# Side-chain edits in a minibinder against a cupin domain-containing protein

A tyrosine on a strand of the target, a cupin domain-containing protein, lay where the second and third helices of a 77-residue minibinder both met its surface. All structures and changes in binding were computed, and none was confirmed by measurement.

Target sequence: MPRNVDRSLTGRIGRVTGRVGPGTIGEVMLPFRGGTSAFHAHPFDKTSIFAVGDEVLVIYYEPPQTVYVDELPDVLRHEPTEPRR

Starting binder sequence: SNAEFIAQMEEAIGEFDGTARDNLEAIKDRYLNHMERAEAIESPRARRRKMRRRRRGYERIFRRLRRFLLLQRAANQ

Backbone model:
Amino acid sequence: MPRNVDRSLTGRIGRVTGRVGPGTIGEVMLPFRGGTSAFHAHPFDKTSIFAVGDEVLVIYYEPPQTVYVDELPDVLRHEPTEPRR
Amino acid sequence: SNAEFIAQMEEAIGEFDGTARDNLEAIKDRYLNHMERAEAIESPRARRRKMRRRRRGYERIFRRLRRFLLLQRAANQ
Repeated sequence: MPRNVDRSLTGRIGRVTGRVGPGTIGEVMLPFRGGTSAFHAHPFDKTSIFAVGDEVLVIYYEPPQTVYVDELPDVLRHEPTEPRR
Repeated sequence: SNAEFIAQMEEAIGEFDGTARDNLEAIKDRYLNHMERAEAIESPRARRRKMRRRRRGYERIFRRLRRFLLLQRAANQ
């Protein structure tokens, strides 16, 4: 009964662990293969800056270890009883 | 509407394969889960508002990703 949990990280919420911004490679922690892994992170809009500790939304996942992230809209953030993926 | 957005996502998903398709499917799956949770809201007014706001948020995300993928495909011809 294998599940395809590692096919795409798009739509997942991650936590910034290395500053994300234009001209640099940031770092975001995301659920991966039943655990949490670090991913190289770029701003999807090429201009946004995210500080360590910010929550961000993955817009595009480029396997194996790169994500492009965006600001997490409030309407997608607030699910008190919903587990994070 | 909800049904129209779902149909749009499914049509777009069918036009891609590989990594691009996986990314689009992930957005659709998350949307469906979040709409399901919003449907459980007891207040009809609050439920409608939450569902509409979520749909608009996901429509923007899906549109931006789809546009990116189409441009990427065109550049790779």

That tyrosine, target Y60, touched binder N23 from helix 2 and L65, F68 and L69 from helix 3. Helix 2 also followed target R7 to R12, while helix 3 reached target F44, V75 and L76. Each trial edited the best binder so far, called the template, and was compared with it.

## Contacts along the two helices

One would expect the I27L variant to bind about as tightly as the template. Both side chains rested against target T10 from helix 2, although binder N23 lost its packing against that threonine in the variant. The template kept I27.

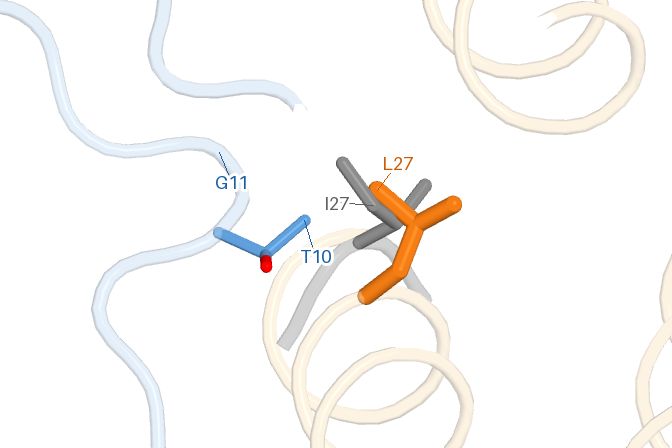
I27L beside target T10 and G11, with the old side chain gray, the new one orange and target residues blue. In every panel, a dashed line is a polar contact in that particular model; a bond that most other predictions lack is treated as absent in the text.

Predicted affinity for the R54K variant stayed about the same. The helix 3 arginine had formed a salt bridge with target E79, whereas lysine only grazed target L76. The bridge therefore seemed to contribute little, and the template was unchanged.

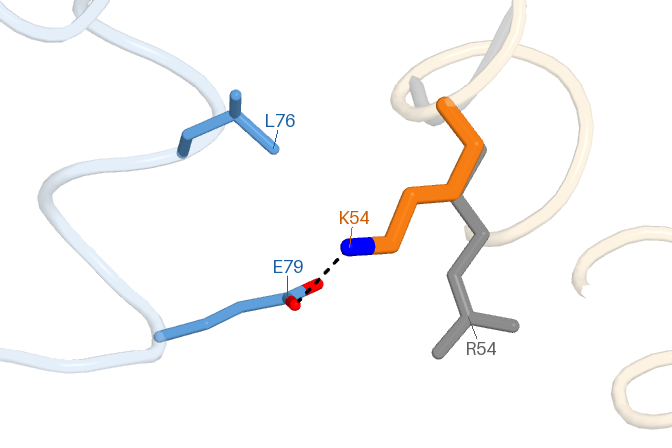
R54K near target L76 and E79, with the old binder laid onto the new pose.

With N23V in place, predicted binding fell. On helix 2, asparagine had hydrogen-bonded to target T10 and the backbone of target Y61. A valine side chain can make neither bond, a plausible cause, though the variant could not be placed reliably. N23 stayed.

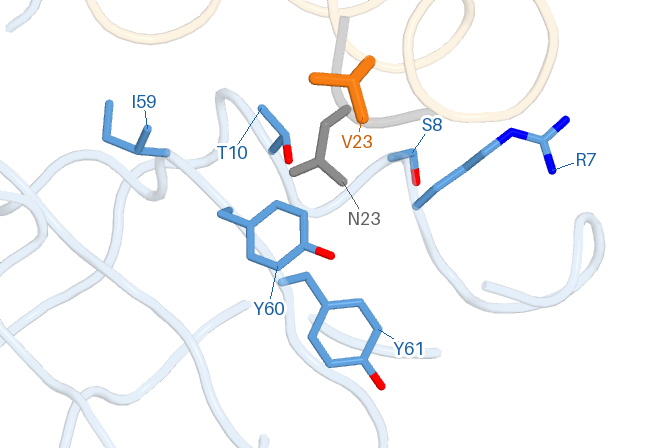
N23V among target R7, S8, T10, I59, Y60 and Y61.

The T19M/L65Y variant was expected to bind more weakly than the template and was set aside. T19 on helix 2 had touched target P63, and L65 on helix 3 had touched target Y60. Larger side chains may have crowded these sites, but the pose was uncertain and neither edit was tested alone.

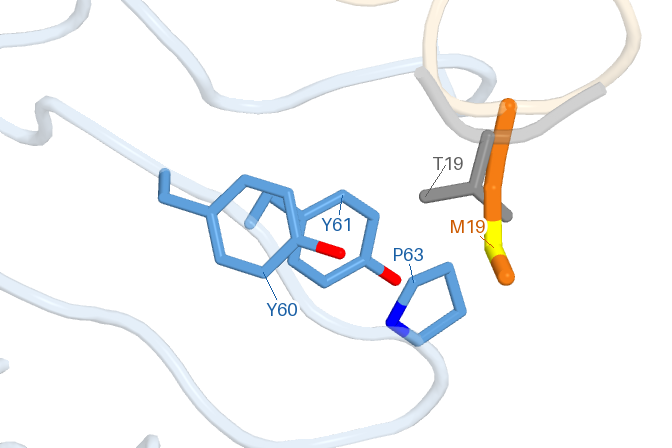
T19M near target Y60, Y61 and P63, with the variant laid onto the earlier design's pose.

## The nonpolar surface under helix 3

Predicted affinity for the G57V variant went up sharply. Glycine had made no steady contact, while valine reached target P73, V75 and L76. Covering this nonpolar patch probably drove the gain, and replacing a flexible glycine may also have steadied the helix. This variant became the template.

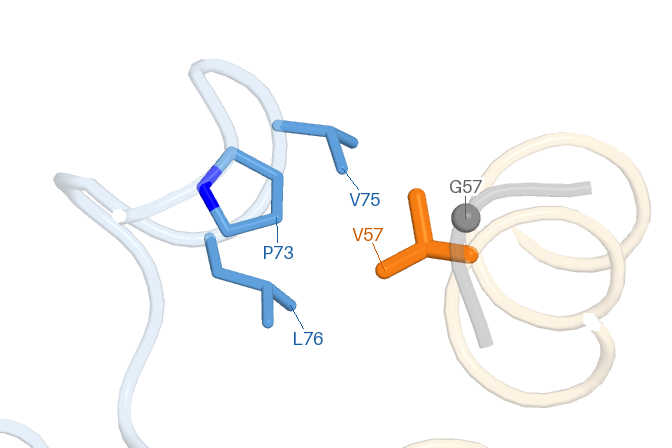
G57V beside target P73, V75 and L76.

With F68A in place, modelled binding fell steeply. Phenylalanine had lain against target F44 and Y60, and alanine held neither. The binder shifted, losing the contact of T19 with target P63 and the salt bridge of D22 with target R7. The ring apparently helped seat both helices, and it was retained.

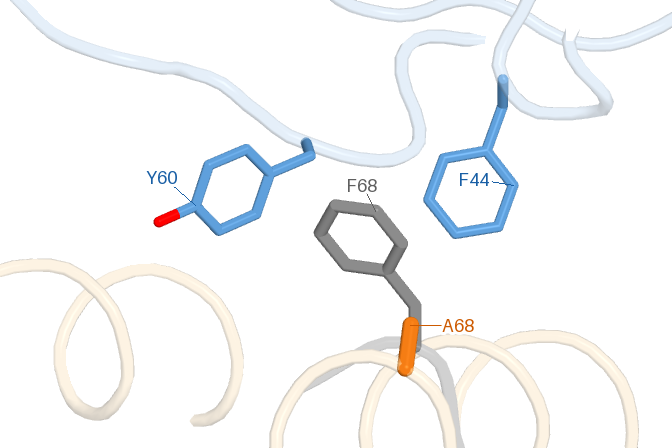
F68A beside target F44 and Y60.

## Around target G11 and Y60

One would expect the R30H variant to bind more tightly than the template. On helix 2, arginine had sat close to the like-charged target R12. Histidine kept the hydrogen bond to the target T10 backbone and the contact with target G11, and also touched target V5. Being mostly neutral, it probably eased the repulsion. R30H was carried forward.

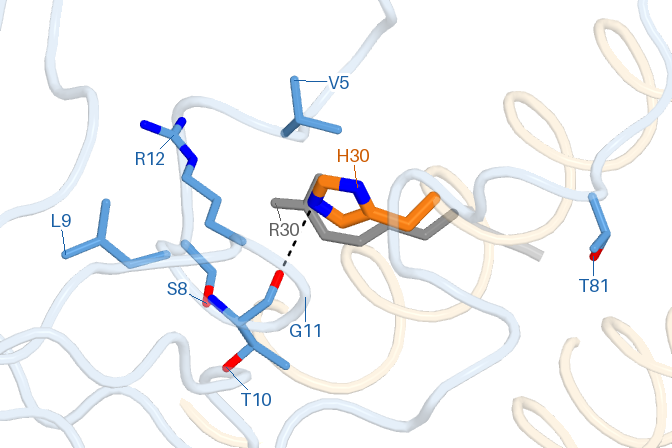
R30H with nearby target residues including V5, T10, G11 and R12.

Predicted affinity for the L65P variant dropped far below the template's. Leucine had leaned on target Y60, and no dependable pose emerged for its replacement. Proline lacks the backbone hydrogen that a helix needs, so it may have distorted helix 3 as well as removing the contact. L65 stayed.

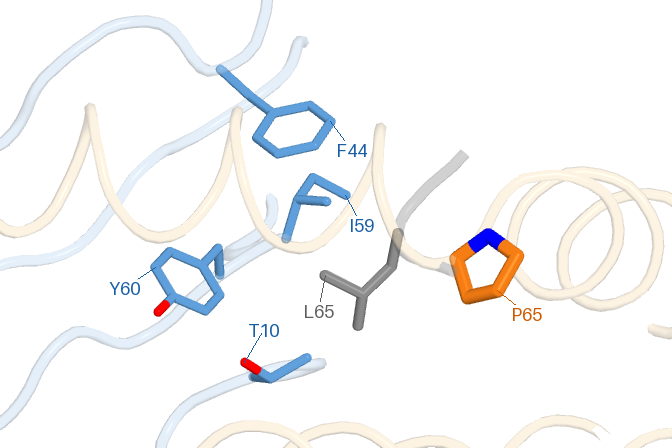
L65P near target T10, F44, I59 and Y60, with the variant laid onto the earlier design's pose.

## The target's C-terminal region and G11

With E42Q in place, computed binding stayed roughly level. This binder loop position had made no lasting contact, and glutamine reached target R84. The peripheral contact seemed to add little, and the edit was not kept.

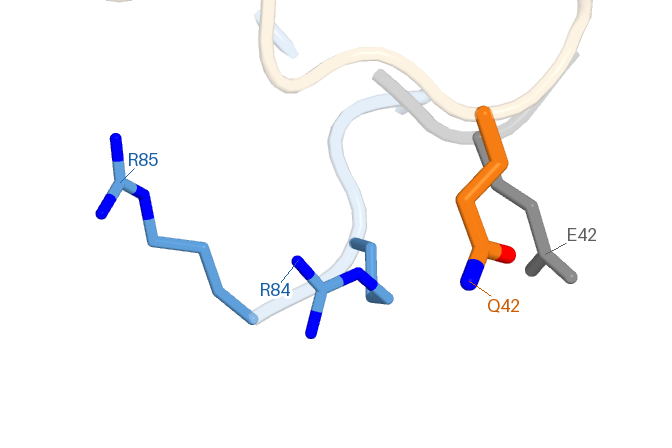
E42Q near target R84 and R85.

The R53E/R54I variant was expected to bind more tightly than the template, and replaced it. On helix 3, position 53 still touched target V75 and position 54 still only brushed it, so the local contacts did not explain the gain. Elsewhere, binder H34 gained a hydrogen bond to target E79, and binder L65 reached target F44. Neither edit could be credited alone.

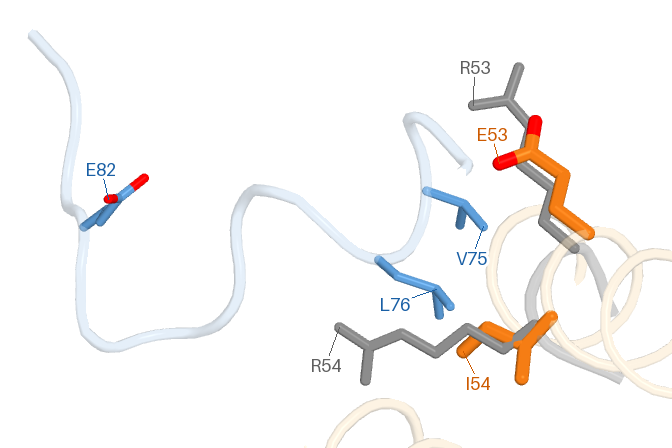
R53E/R54I near target V75, L76 and E82.

Predicted affinity for the H30S/E53R variant went up. Serine hydrogen-bonded to the backbone of target G11, where histidine had bonded to that of target T10, and the restored arginine stayed against target V75. Binder D22 gained contact with target R7, while binder N23, L32 and H34 lost packing against target T10, R3 and E79, respectively. A small hydroxyl-bearing residue may have suited the exposed backbone, though the two effects were not separated. Both edits entered the template.

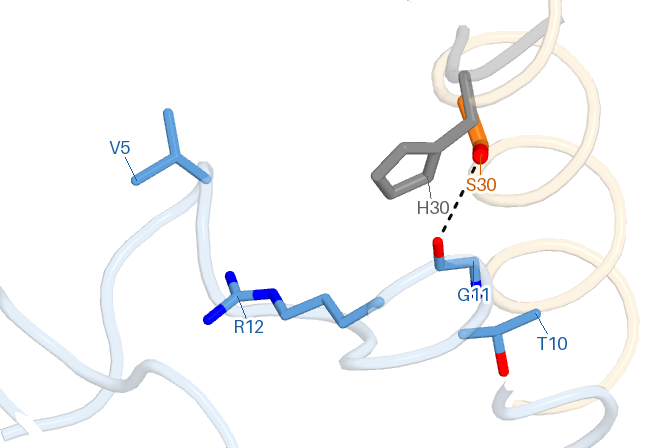
H30S beside target V5, T10, G11 and R12.

## Target L76, I59 and the aromatic pair

With Y58L in place, predicted binding fell. Leucine still met target L76 from helix 3, and binder R37 and V57 gained contacts with target P80 and L76, respectively. However, binder S30 lost its hydrogen bond and packing with target G11, suggesting that the ring helped position the neighbouring helix. Y58 stayed.

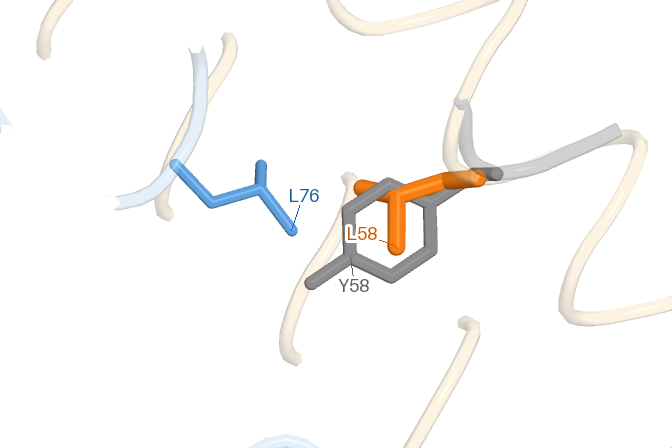
Y58L beside target L76.

One would expect the S30A/I61L variant to bind more weakly than the template. Alanine, lacking a hydroxyl, lost the hydrogen bond to target G11 and scarcely reached it, while leucine preserved the helix 3 contact with target I59. The lost bond was a plausible cause, but the changed shape at position 61 could also have mattered. Neither edit was kept.

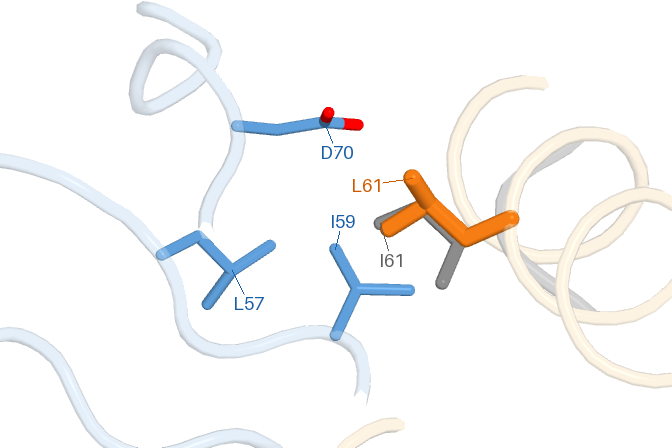
I61L beside target L57, I59 and D70.

Predicted affinity for the Y58F/F68H variant was about unchanged, and the template stood. Phenylalanine maintained the contact with target L76, and histidine those with target F44 and Y60. Both positions remained aromatic, which suggested that a ring mattered more than its exact identity.

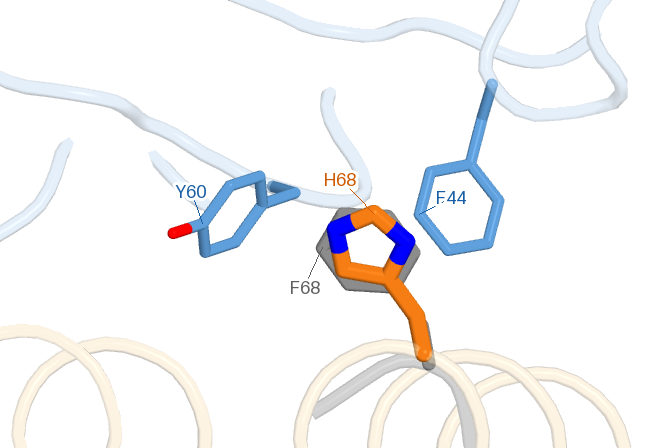
F68H beside target F44 and Y60.

With Y58I in place, modelled binding fell, and the edit was dropped. As with leucine, the contact with target L76 survived and binder V57 also reached it, but binder S30 came away from target G11. Hydrophobicity alone seemed insufficient at position 58.

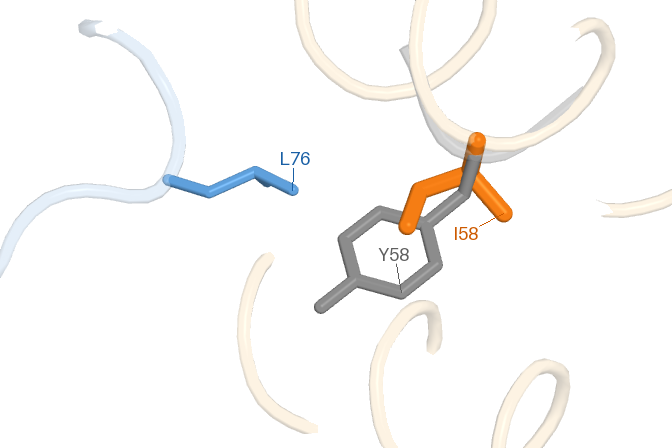
Y58I beside target L76.

The N23V/F68G variant was expected to bind far more weakly than the template. Valine gave up the hydrogen bonds to target S8, T10 and Y61, and glycine removed the ring from target F44 and Y60. The binder adopted a different pose, with only glancing contacts at either position. This agreed with the earlier single edits at these sites, and the variant was discarded.

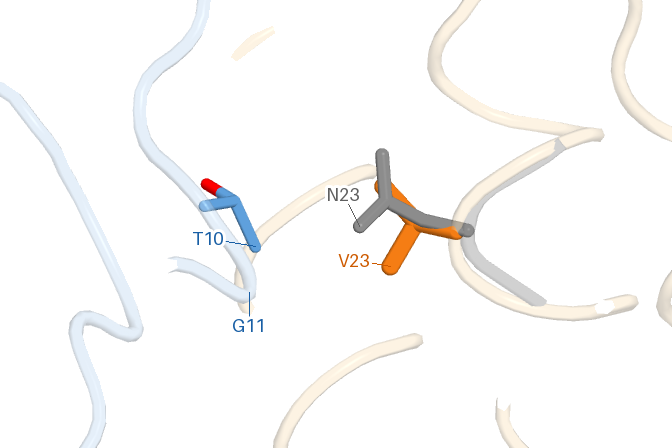
N23V near target T10 and G11, with the old binder laid onto the new pose.

## The charged side chains of helix 3

Predicted affinity for the R53L variant stayed about the same. Leucine only skimmed target V75, where arginine had rested, and binder S30 lost its packing against target G11. Position 53 did not appear to need a positive charge, but the template kept R53.

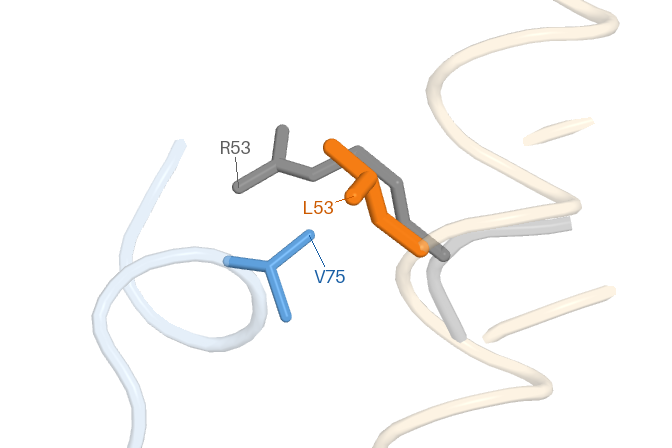
R53L beside target V75.

With K50G/R64H in place, predicted binding fell sharply, and neither edit was kept. Histidine lost arginine's salt bridge to target D70 and most of its contact with target F44. Glycine gave up most of lysine's contact with target V75, which binder V57 also ceased to touch. The lost charge pair, reduced packing or a more flexible helix could each have contributed.

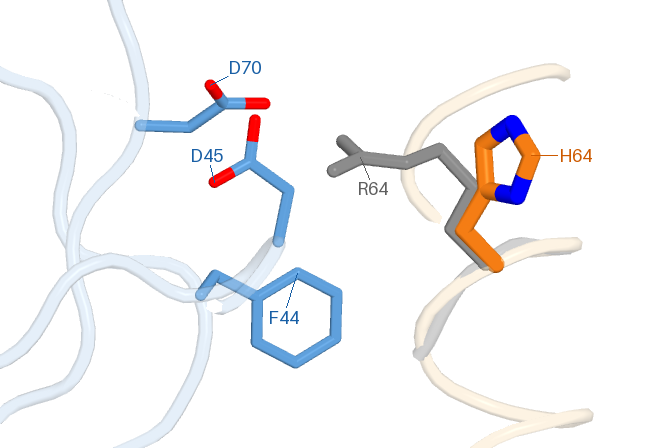
R64H beside target F44, D45 and D70.

## The whole interface

The best design was the template left by the H30S/E53R trial. It differed from the start by R30S/R54I/G57V and was predicted to bind far more tightly, through a confidently modelled interface.

Final binder sequence: SNAEFIAQMEEAIGEFDGTARDNLEAIKDSYLNHMERAEAIESPRARRRKMRRIRRVYERIFRRLRRFLLLQRAANQ

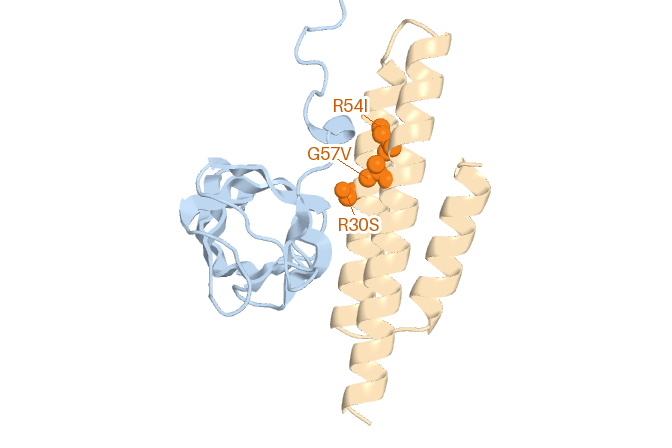
The final complex, with the target pale blue, the binder pale orange and the side chains that differ from the start as orange spheres.

The predictions favored a nonpolar face on helix 3: V57 against target P73 and V75, I61 against target I59, and L65 and L69 around target Y60. They favored aromatic rings at position 58, over target L76, and at position 68, against target F44 and Y60. On helix 2 they favored compact, neutral hydrogen-bonding residues, with N23 engaging target S8, T10 and Y61, and S30 the backbone of target G11. Keeping R64 opposite target D70, and K50 and I54 beside target V75, was supported only by paired edits, while positions 42 and 53 tolerated change.

The choices to avoid, by the same predictions, were arginine at binder position 30 next to target R12, valine at 23, glycine at 57, branched aliphatic residues at 58, proline at 65 and small residues at 68.